Side-chain substitutions in a minibinder against YciH

A glycine in a β-strand, with no side chain to shield its backbone, is the most distinctive residue of the site studied here. It belongs to the stress response translation initiation inhibitor YciH from a Planctomycetota bacterium, and lies among loops and a helix rich in lysine and arginine. A 74-residue minibinder was varied against this site, each trial being compared with the best design so far, called the working design. All structures and outcomes were computed, and none was checked by experiment.

Target sequence: MGIVWDSESGQACPLCRRPVKSCRCVRTPVQPDTDGIVRLRIEKGGRKGKTVTVVTGLPVDGLRDLVKALKKRCGTGGSVKDTQVEFQGDHRDVIRAELVQRGLIVRG

Starting binder sequence: SNEWKEFLEDALKIVDETKGGKKEIKKELVKKAKEYDDEDVDFVNFYFGDPDDDDEFAIRTFRRQAKKDLKELN

Predicted complex (target, then binder):
């Protein structure tokens, strides 16, 4: 279900059943095993001043499907690069809303 | 500068005129972007780099962004 069981733990990992912030099922270059918080920031890069929304801390489980859903909701392009996911343009409000709807804790 | 505007204009022509789907359009867009710089190649790949994206989605979102960027330059 993805519903918060209590105010402190938030969500439980579907594989190991531990709270997501203490889950060690995921060992990937995209999500460092830190505090379970998804972070958003804007990068303005390159000579053309193009804006990219950078998202870090996304769960590895279902990441490909989540990125596809985010691209679709933002109506934009995006890619997975090393330890982060990037979307063309400033889409922080839309991305935050979608991630919060999915029960993730989002800062930025 | 003027080169980014020129790329976007050329890219919109490629999107509108290339026969075929996402794969054919990507090939022409990358070829054109390489005439300008690597940042333009990266821009194309944000939209056409994932083979699992639906062709219509990739094409529509690229066209929308290119038109938006052109409008902001004028």
């Amino acid at each position: 279900m993805g519903i918060v069981w209590d105010s402190e733990s938030g969500q439980a990992c579907p594989l190991c059943r531990r709270p997501v912030k203490s889950c060690r099922c995921v060992r990937t270059p995209v999500q460092p095993d830190t505090d379970g918080i998804v972070r958003l920031r804007i990068e303005k890069g390159g000579r053309k001043g193009k804006t990219v929304t950078v998202v870090t801390g996304l769960p590895v489980d279902g990441l490909r499907d989540l990125v596809k859903a985010l691209k679709k909701r933002c109506g934009t392009g995006g890619s997975v690069k090393d330890t982060q996911v990037e979307f063309q343009g400033d889409h922080r409000d839309v991305i935050r809303a979608e991630l919060v709807q999915r029960g993730l804790i989002v800062r930025g | 500068s003027n080169e980014w505007k020129e790329f976007l204009e050329d890219a919109l022509k490629i999107v509108d005129e290339t026969k075929g789907g996402k794969k054919e359009i990507k090939k022409e867009l990358v070829k054109k972007a390489k005439e300008y710089d690597d940042e333009d190649v990266d821009f194309v790949n944000f939209y056409f780099g994932d083979p699992d994206d639906d062709d219509e989605f990739a094409i529509r979102t690229f066209r929308r962004q290119a038109k938006k960027d052109l409008k902001e330059l004028n």

In the starting model, Phe46 in the binder's third helix formed a backbone-to-backbone hydrogen bond with that glycine, target Gly78. Binder Tyr47 lay against target Thr76, Gly77 and Gln88, while Phe57 and Thr61 of the fourth helix met the stretch from target Lys71 to Thr76. Binder Trp4 rested on target Lys48, and several binder aspartates paired with the surrounding basic residues.

Trial 1. F43L+D50R ranked far lower than the starting design. Binder Phe43, in the third helix, had only grazed target Lys50 and Gln88, whereas binder Asp50, in the following loop, had formed salt bridges with target Arg64 and Lys71. The variant could not be placed on the target with confidence. An arginine facing these positive charges was a plausible cause, but the two substitutions were not separated.

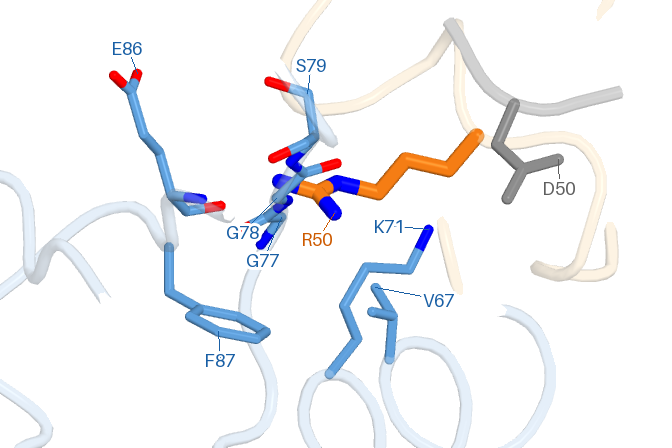
D50R near target Lys71, Gly78 and Ser79, with the variant laid onto the earlier design's pose (old side chain gray, new one orange, target residues blue). These views use one predicted model apiece and draw its polar contacts as dashes; the text goes by what most predictions agree on, which may be fewer bonds.

Trial 2. F57R was disfavored by the calculation. The phenylalanine, in the binder's fourth helix, had packed against target Lys71, Lys72 and Gly75, and no reliable arrangement of the complex emerged with arginine. A ring can lie along the hydrocarbon portion of a lysine, whereas arginine would probably have been repelled by its charged tip.

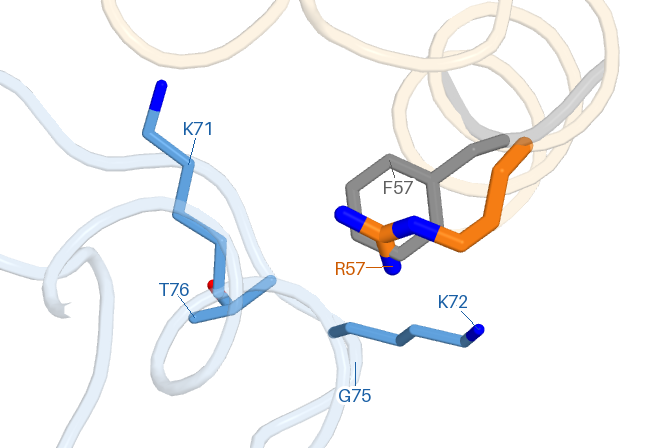
F57R beside target Lys71, Lys72, Gly75 and Thr76.

Trial 3. W4K+F57Y was strongly disfavored. Trp4, in the binder's first helix, had covered target Lys48, and binder Phe57 had occupied the patch around target Lys71 and Lys72. The position of the new binder was too uncertain to assign contacts. Lysine brought a like charge toward target Lys48 and tyrosine added a hydroxyl to a packing ring, so either or both could have been responsible.

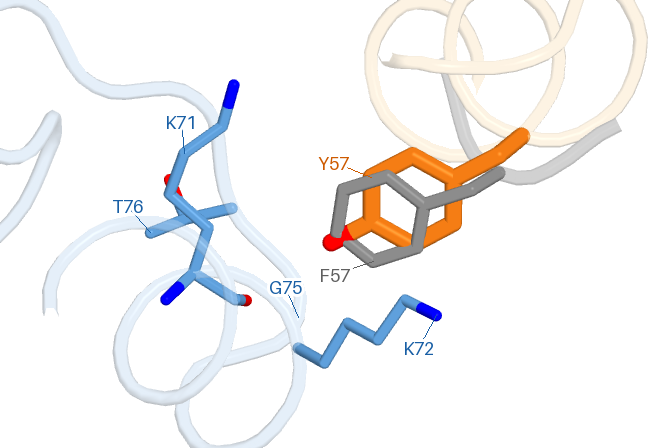
F57Y with target Lys71, Lys72, Gly75 and Thr76.

Trial 4. D37T left the ranking essentially unchanged. Asp37, in the loop before the binder's third helix, had formed salt bridges with target Arg47 and Lys48; threonine merely packed against that arginine. The charge pairs appeared to contribute little, as is common for flexible side chains exposed to water. The substitution was not kept.

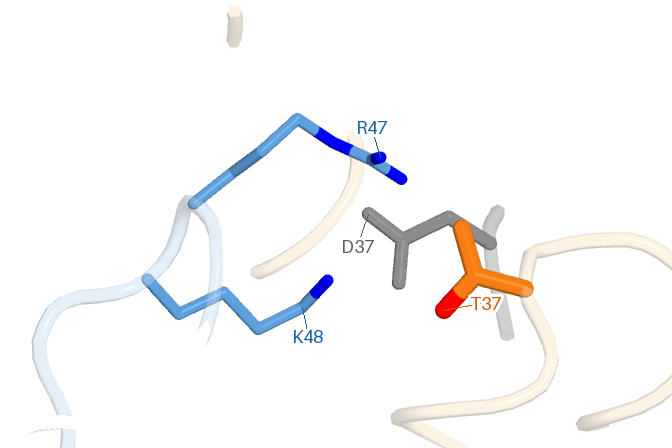
D37T next to target Arg47 and Lys48.

Trial 5. D37S also ranked about level with the starting design. Serine gave up the same salt bridges and made no persistent contact with the target. Packing by threonine was therefore unlikely to have masked an important loss in the previous trial, and the loop position seemed tolerant of small polar residues. Asp37 remained.

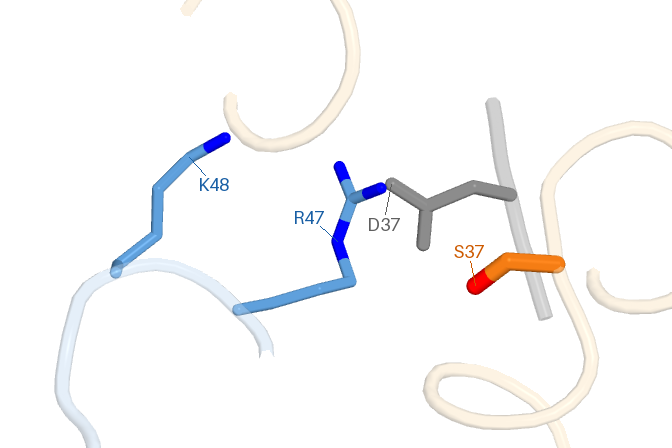
D37S next to target Arg47 and Lys48.

Trial 6. F46M made the modelled interaction stronger. In the binder's third helix, phenylalanine had packed on target Val52, Gly77, Gly78, Glu86 and Gln88. Methionine exchanged the contact with Val52 for one with target Phe87, kept the others and preserved the backbone hydrogen bond to Gly78. Its long, unbranched chain may have followed the strand surface more closely than a rigid ring could. This variant became the working design.

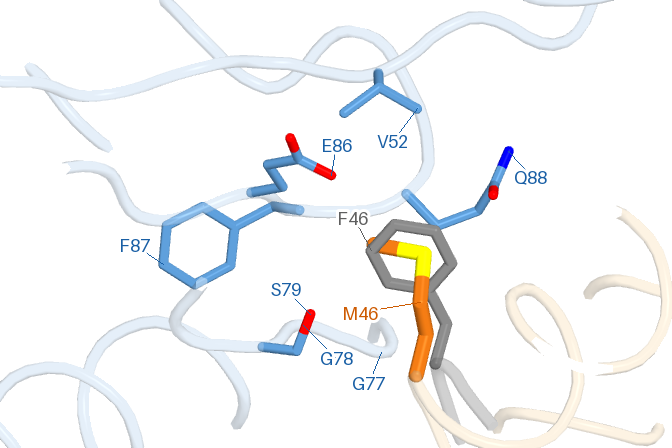
F46M among target Val52, Gly77, Gly78, Glu86, Phe87 and Gln88.

Trial 7. With F43I, the design ranked lower. In the working design, binder Phe43 packed on target Gln88 from the third helix, but isoleucine only brushed target Lys50. A new hydrogen bond from binder Tyr47 to target Gln88 did not make up the difference. The shorter, β-branched side chain probably lacked the reach of the ring, and Phe43 was retained.

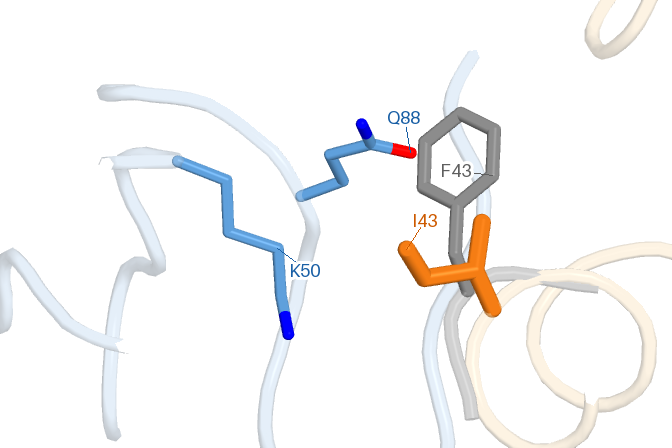
F43I with target Lys50 and Gln88.

Trial 8. Q65T was neither favored nor disfavored. Gln65, in the binder's fourth helix, had packed against target Gln88, while threonine had no steady partner on the target. That contact thus appeared dispensable, at least with a small polar replacement. The working design kept its glutamine.

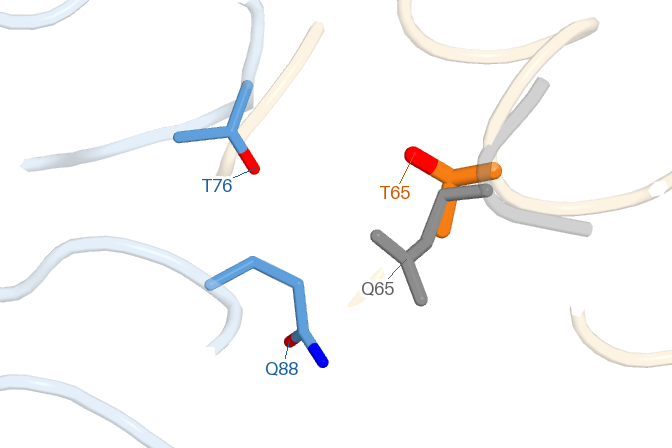
Q65T near target Thr76 and Gln88.

Trial 9. Y47I ranked far below the working design. From the binder's third helix, tyrosine had packed on target Thr76, Gly77 and Gln88 and hydrogen-bonded to Thr76. With isoleucine, the calculation found no dependable binding geometry. A flat ring is well suited to lying over glycine, and its loss together with the hydroxyl probably removed a central support of the interface.

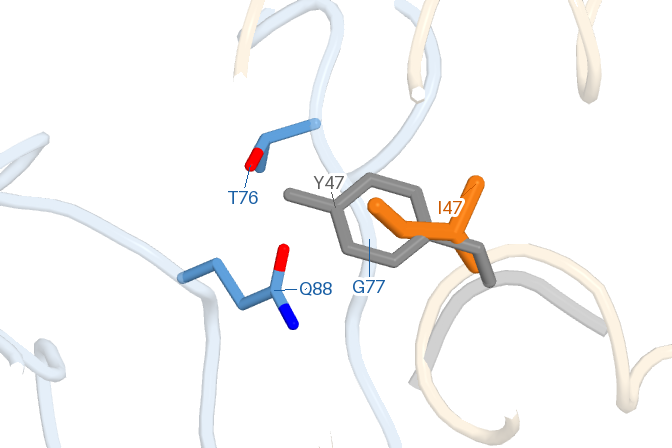
Y47I with target Thr76, Gly77 and Gln88.

Trial 10. D40Y weakened the modelled interaction. Asp40, in the binder's third helix, had formed a salt bridge with target Lys48. Tyrosine packed against the same lysine, but the salt bridge from binder Asp37 to it disappeared as well. Since removing the Asp37 charge alone had been harmless, the result suggested that target Lys48 needed an acidic partner and that Asp40 was the more useful one.

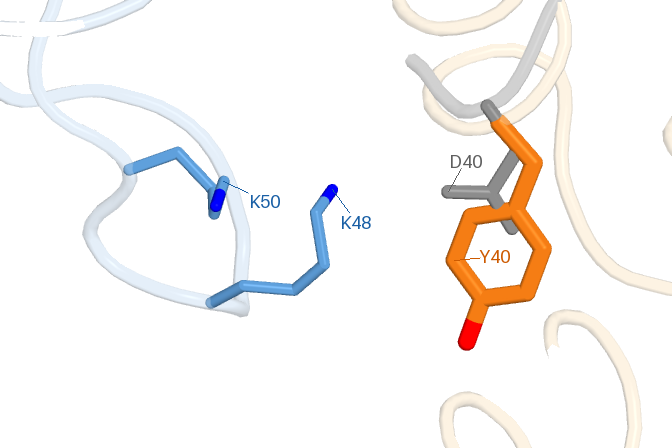
D40Y beside target Lys48 and Lys50.

Trial 11. The calculation favored W4Y. In the working design, the tryptophan of the binder's first helix packed on target Lys48 and Lys50. Tyrosine kept the packing on Lys48 and formed a hydrogen bond to Lys50, while binder Glu39 gained contact with target Gly46. A ring with a polar tip plausibly suited a lysine-rich loop, which offers both hydrocarbon surface and hydrogen-bond donors. Tyr4 joined Met46 in the working design.

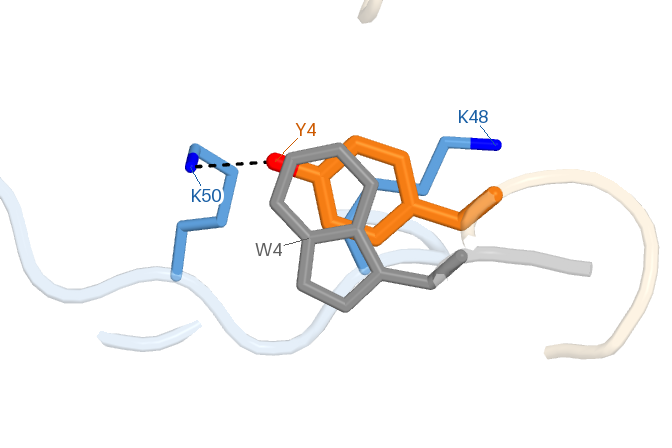
W4Y against target Lys48 and Lys50.

Trial 12. F57M lowered the design's rank. Where binder Phe57 had spanned target Lys71, Lys72 and Gly75, methionine touched only Lys72, and the hydrogen bond from binder Tyr47 to target Thr76 was also lost. Hydrophobic character alone seemed insufficient here, probably because the patch called for the breadth of a ring.

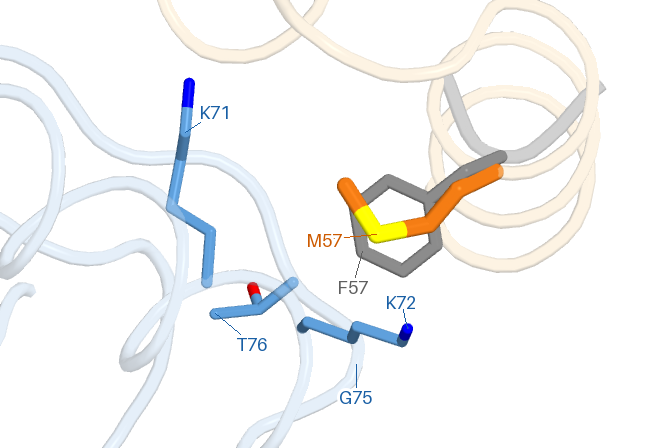
F57M with target Lys71, Lys72, Gly75 and Thr76.

Trial 13. Under Q65L, the modelled interaction became much weaker. Leucine packed on target Gln88 from the fourth helix, just as glutamine had. Elsewhere, binder Asp50 gained a salt bridge with target Lys71, and binder Glu39 lost contact with target Gly46. These shifts did not explain so large a decline. Given that threonine had been tolerated, a bulky nonpolar group may have been unwelcome in these polar surroundings.

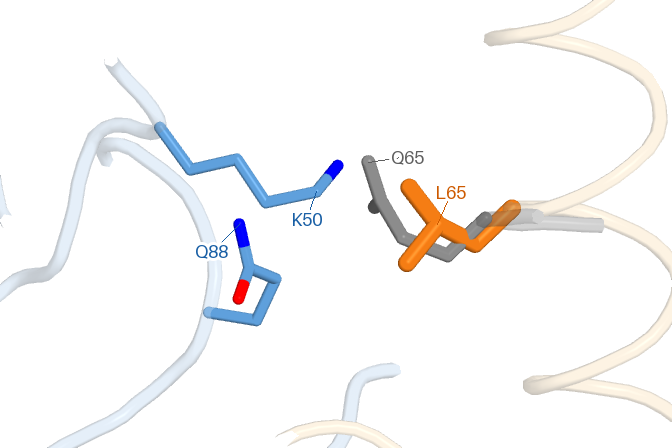
Q65L near target Lys50 and Gln88.

Trial 14. R60K made no appreciable difference to the ranking. Neither arginine nor lysine at this position in the binder's fourth helix made lasting contact with the target, and the charge was conserved. Binder Asp52 ceased to pack on target Arg64, without evident cost. The substitution was not carried forward.

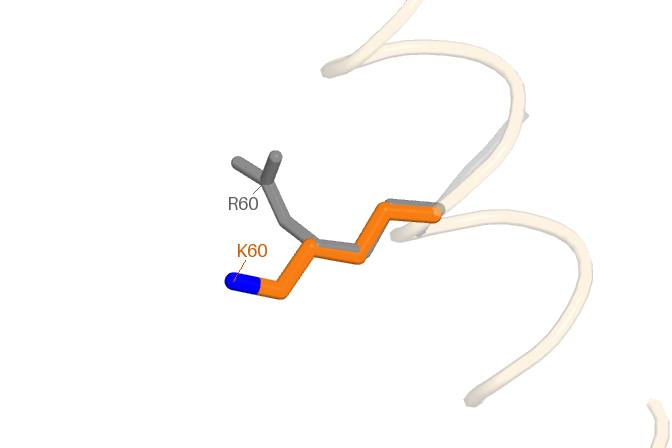
R60K, with no target residue close enough to be drawn.

Trial 15. Y4F+M46L was heavily disfavored by the calculation. Binder Phe4 packed on target Lys48 and Lys50 but lacked the tyrosine's hydrogen bond. Binder Leu46 retained the packing on target Gly77 and Gly78 and the backbone hydrogen bond, yet no longer reached target Glu86, Phe87 or Gln88. Binder Thr61 gained contact with target Thr76, and binder Asp52 lost its packing on target Arg64. Both substitutions removed plausibly useful interactions, and the decline could not be assigned to either alone.

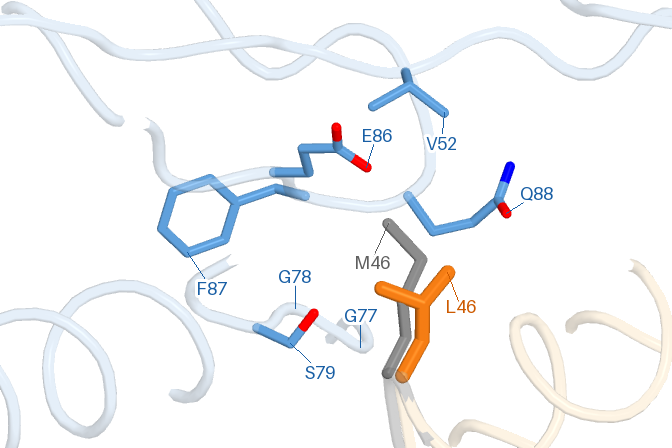
M46L with target Gly77, Gly78, Glu86, Phe87 and Gln88.

Trial 16. F57D sent the design far down the ranking. Aspartate made only marginal contact with target Lys72, in place of the ring's packing across the lysines and Gly75. Binder Met46 also lost target Phe87, and binder Asp52 its packing on target Arg64. Although opposite charges might have been expected to attract, no salt bridge replaced the packing. Together with the arginine and methionine variants, this suggested that shape mattered more than charge at binder position 57.

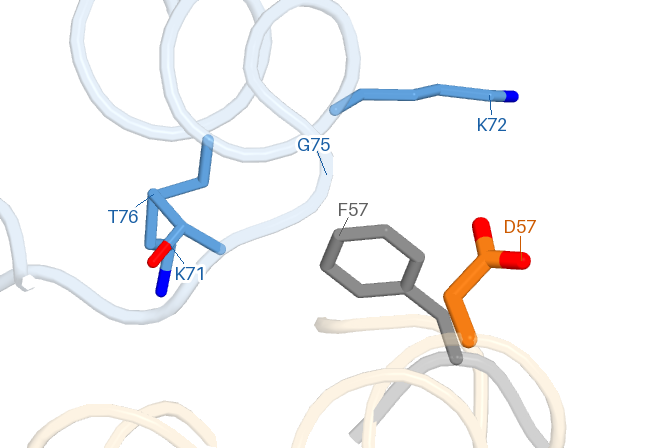
F57D beside target Lys71, Lys72, Gly75 and Thr76.

Trial 17. M46S greatly weakened the modelled interaction. Serine kept the backbone hydrogen bond and packing with target Gly78 and both touched and hydrogen-bonded to target Gln88, but it lost target Gly77, Glu86 and Phe87. Binder Asp40 and Phe43 gained packing on target Lys48 and Gln88, respectively, while binder Glu39, Asp52 and Gln65 lost contacts. The backbone bond had persisted with every residue tried at position 46, so the differences probably arose from how well the side chain covered the neighboring surface.

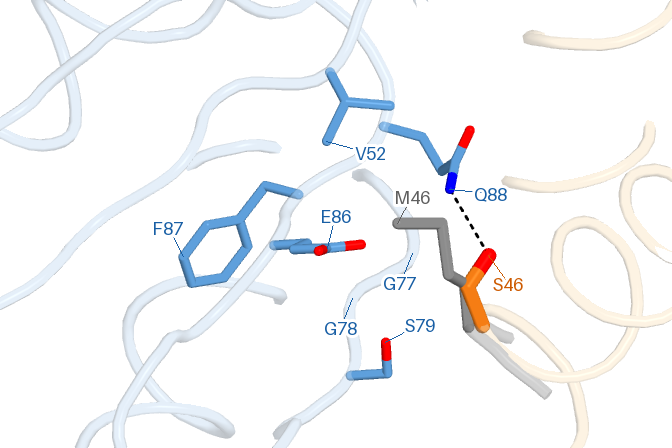
M46S with target Gly77, Gly78, Glu86, Phe87 and Gln88.

Trial 18. A58V+E72R ranked higher than the working design. Both positions lay in the binder's fourth helix, and neither had made steady contact with the target. Val58 still made none, but binder Arg72 hydrogen-bonded to the backbone of target Lys48 and packed on target Gly49. Binder Glu39 lost its contacts with target Gly46 and the Arg47 backbone, and binder Asp52 its packing on target Arg64. Arginine's reach to the loop backbone was an attractive explanation, although an effect of valine within the binder could not be excluded. Both substitutions were kept.

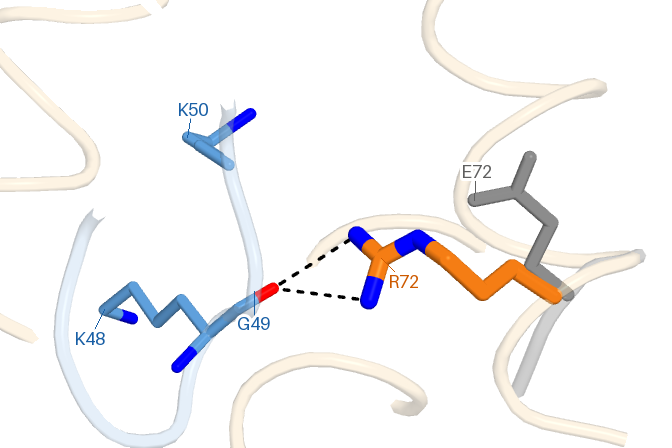
E72R with target Lys48, Gly49 and Lys50.

The best design overall was W4Y+F46M+A58V+E72R, which ranked far higher than the start and had a confidently predicted interface.

Final binder sequence: SNEYKEFLEDALKIVDETKGGKKEIKKELVKKAKEYDDEDVDFVNMYFGDPDDDDEFVIRTFRRQAKKDLKRLN

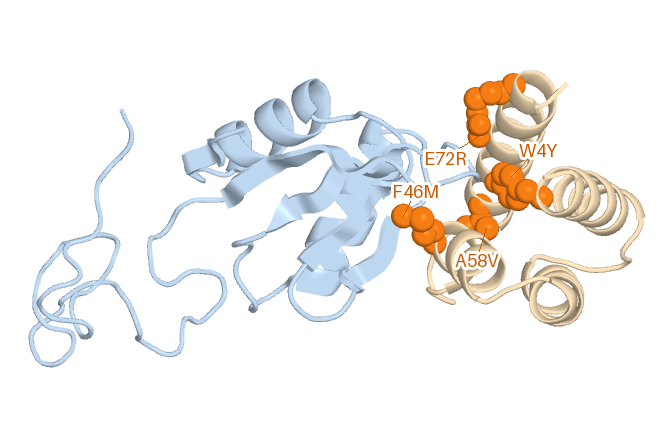
The final complex, with the target in pale blue, the binder in pale orange and the side chains that differ from the start as orange spheres.

At the center of this site, the predictions favored a binder that hydrogen-bonded to the backbone of target Gly78 and covered the surface around it. The preferred residues were methionine at binder position 46, reaching target Glu86 to Gln88, tyrosine at 47 over target Thr76 and Gly77, and phenylalanine at 43 and 57, the latter against target Lys71, Lys72 and Gly75. At the target loop from Lys48 to Lys50, they favored tyrosine at binder position 4 and aspartate at 40, with arginine at 72 supported only in combination with valine at 58. Binder Asp50, Asp52 and Asp53 complemented target Arg64 and Lys71 in the final model, although none was tested alone.

The predictions were indifferent to the substitutions tried at binder positions 37 and 60, and to threonine at 65. They argued against replacing the rings at 43, 47 and 57 with aliphatic side chains, placing either charge at 57, shortening 46 to serine, exchanging the acid at 40 for tyrosine or putting leucine at 65. Less conclusively, they also argued against pointing positive charges at the target's lysine and arginine side chains.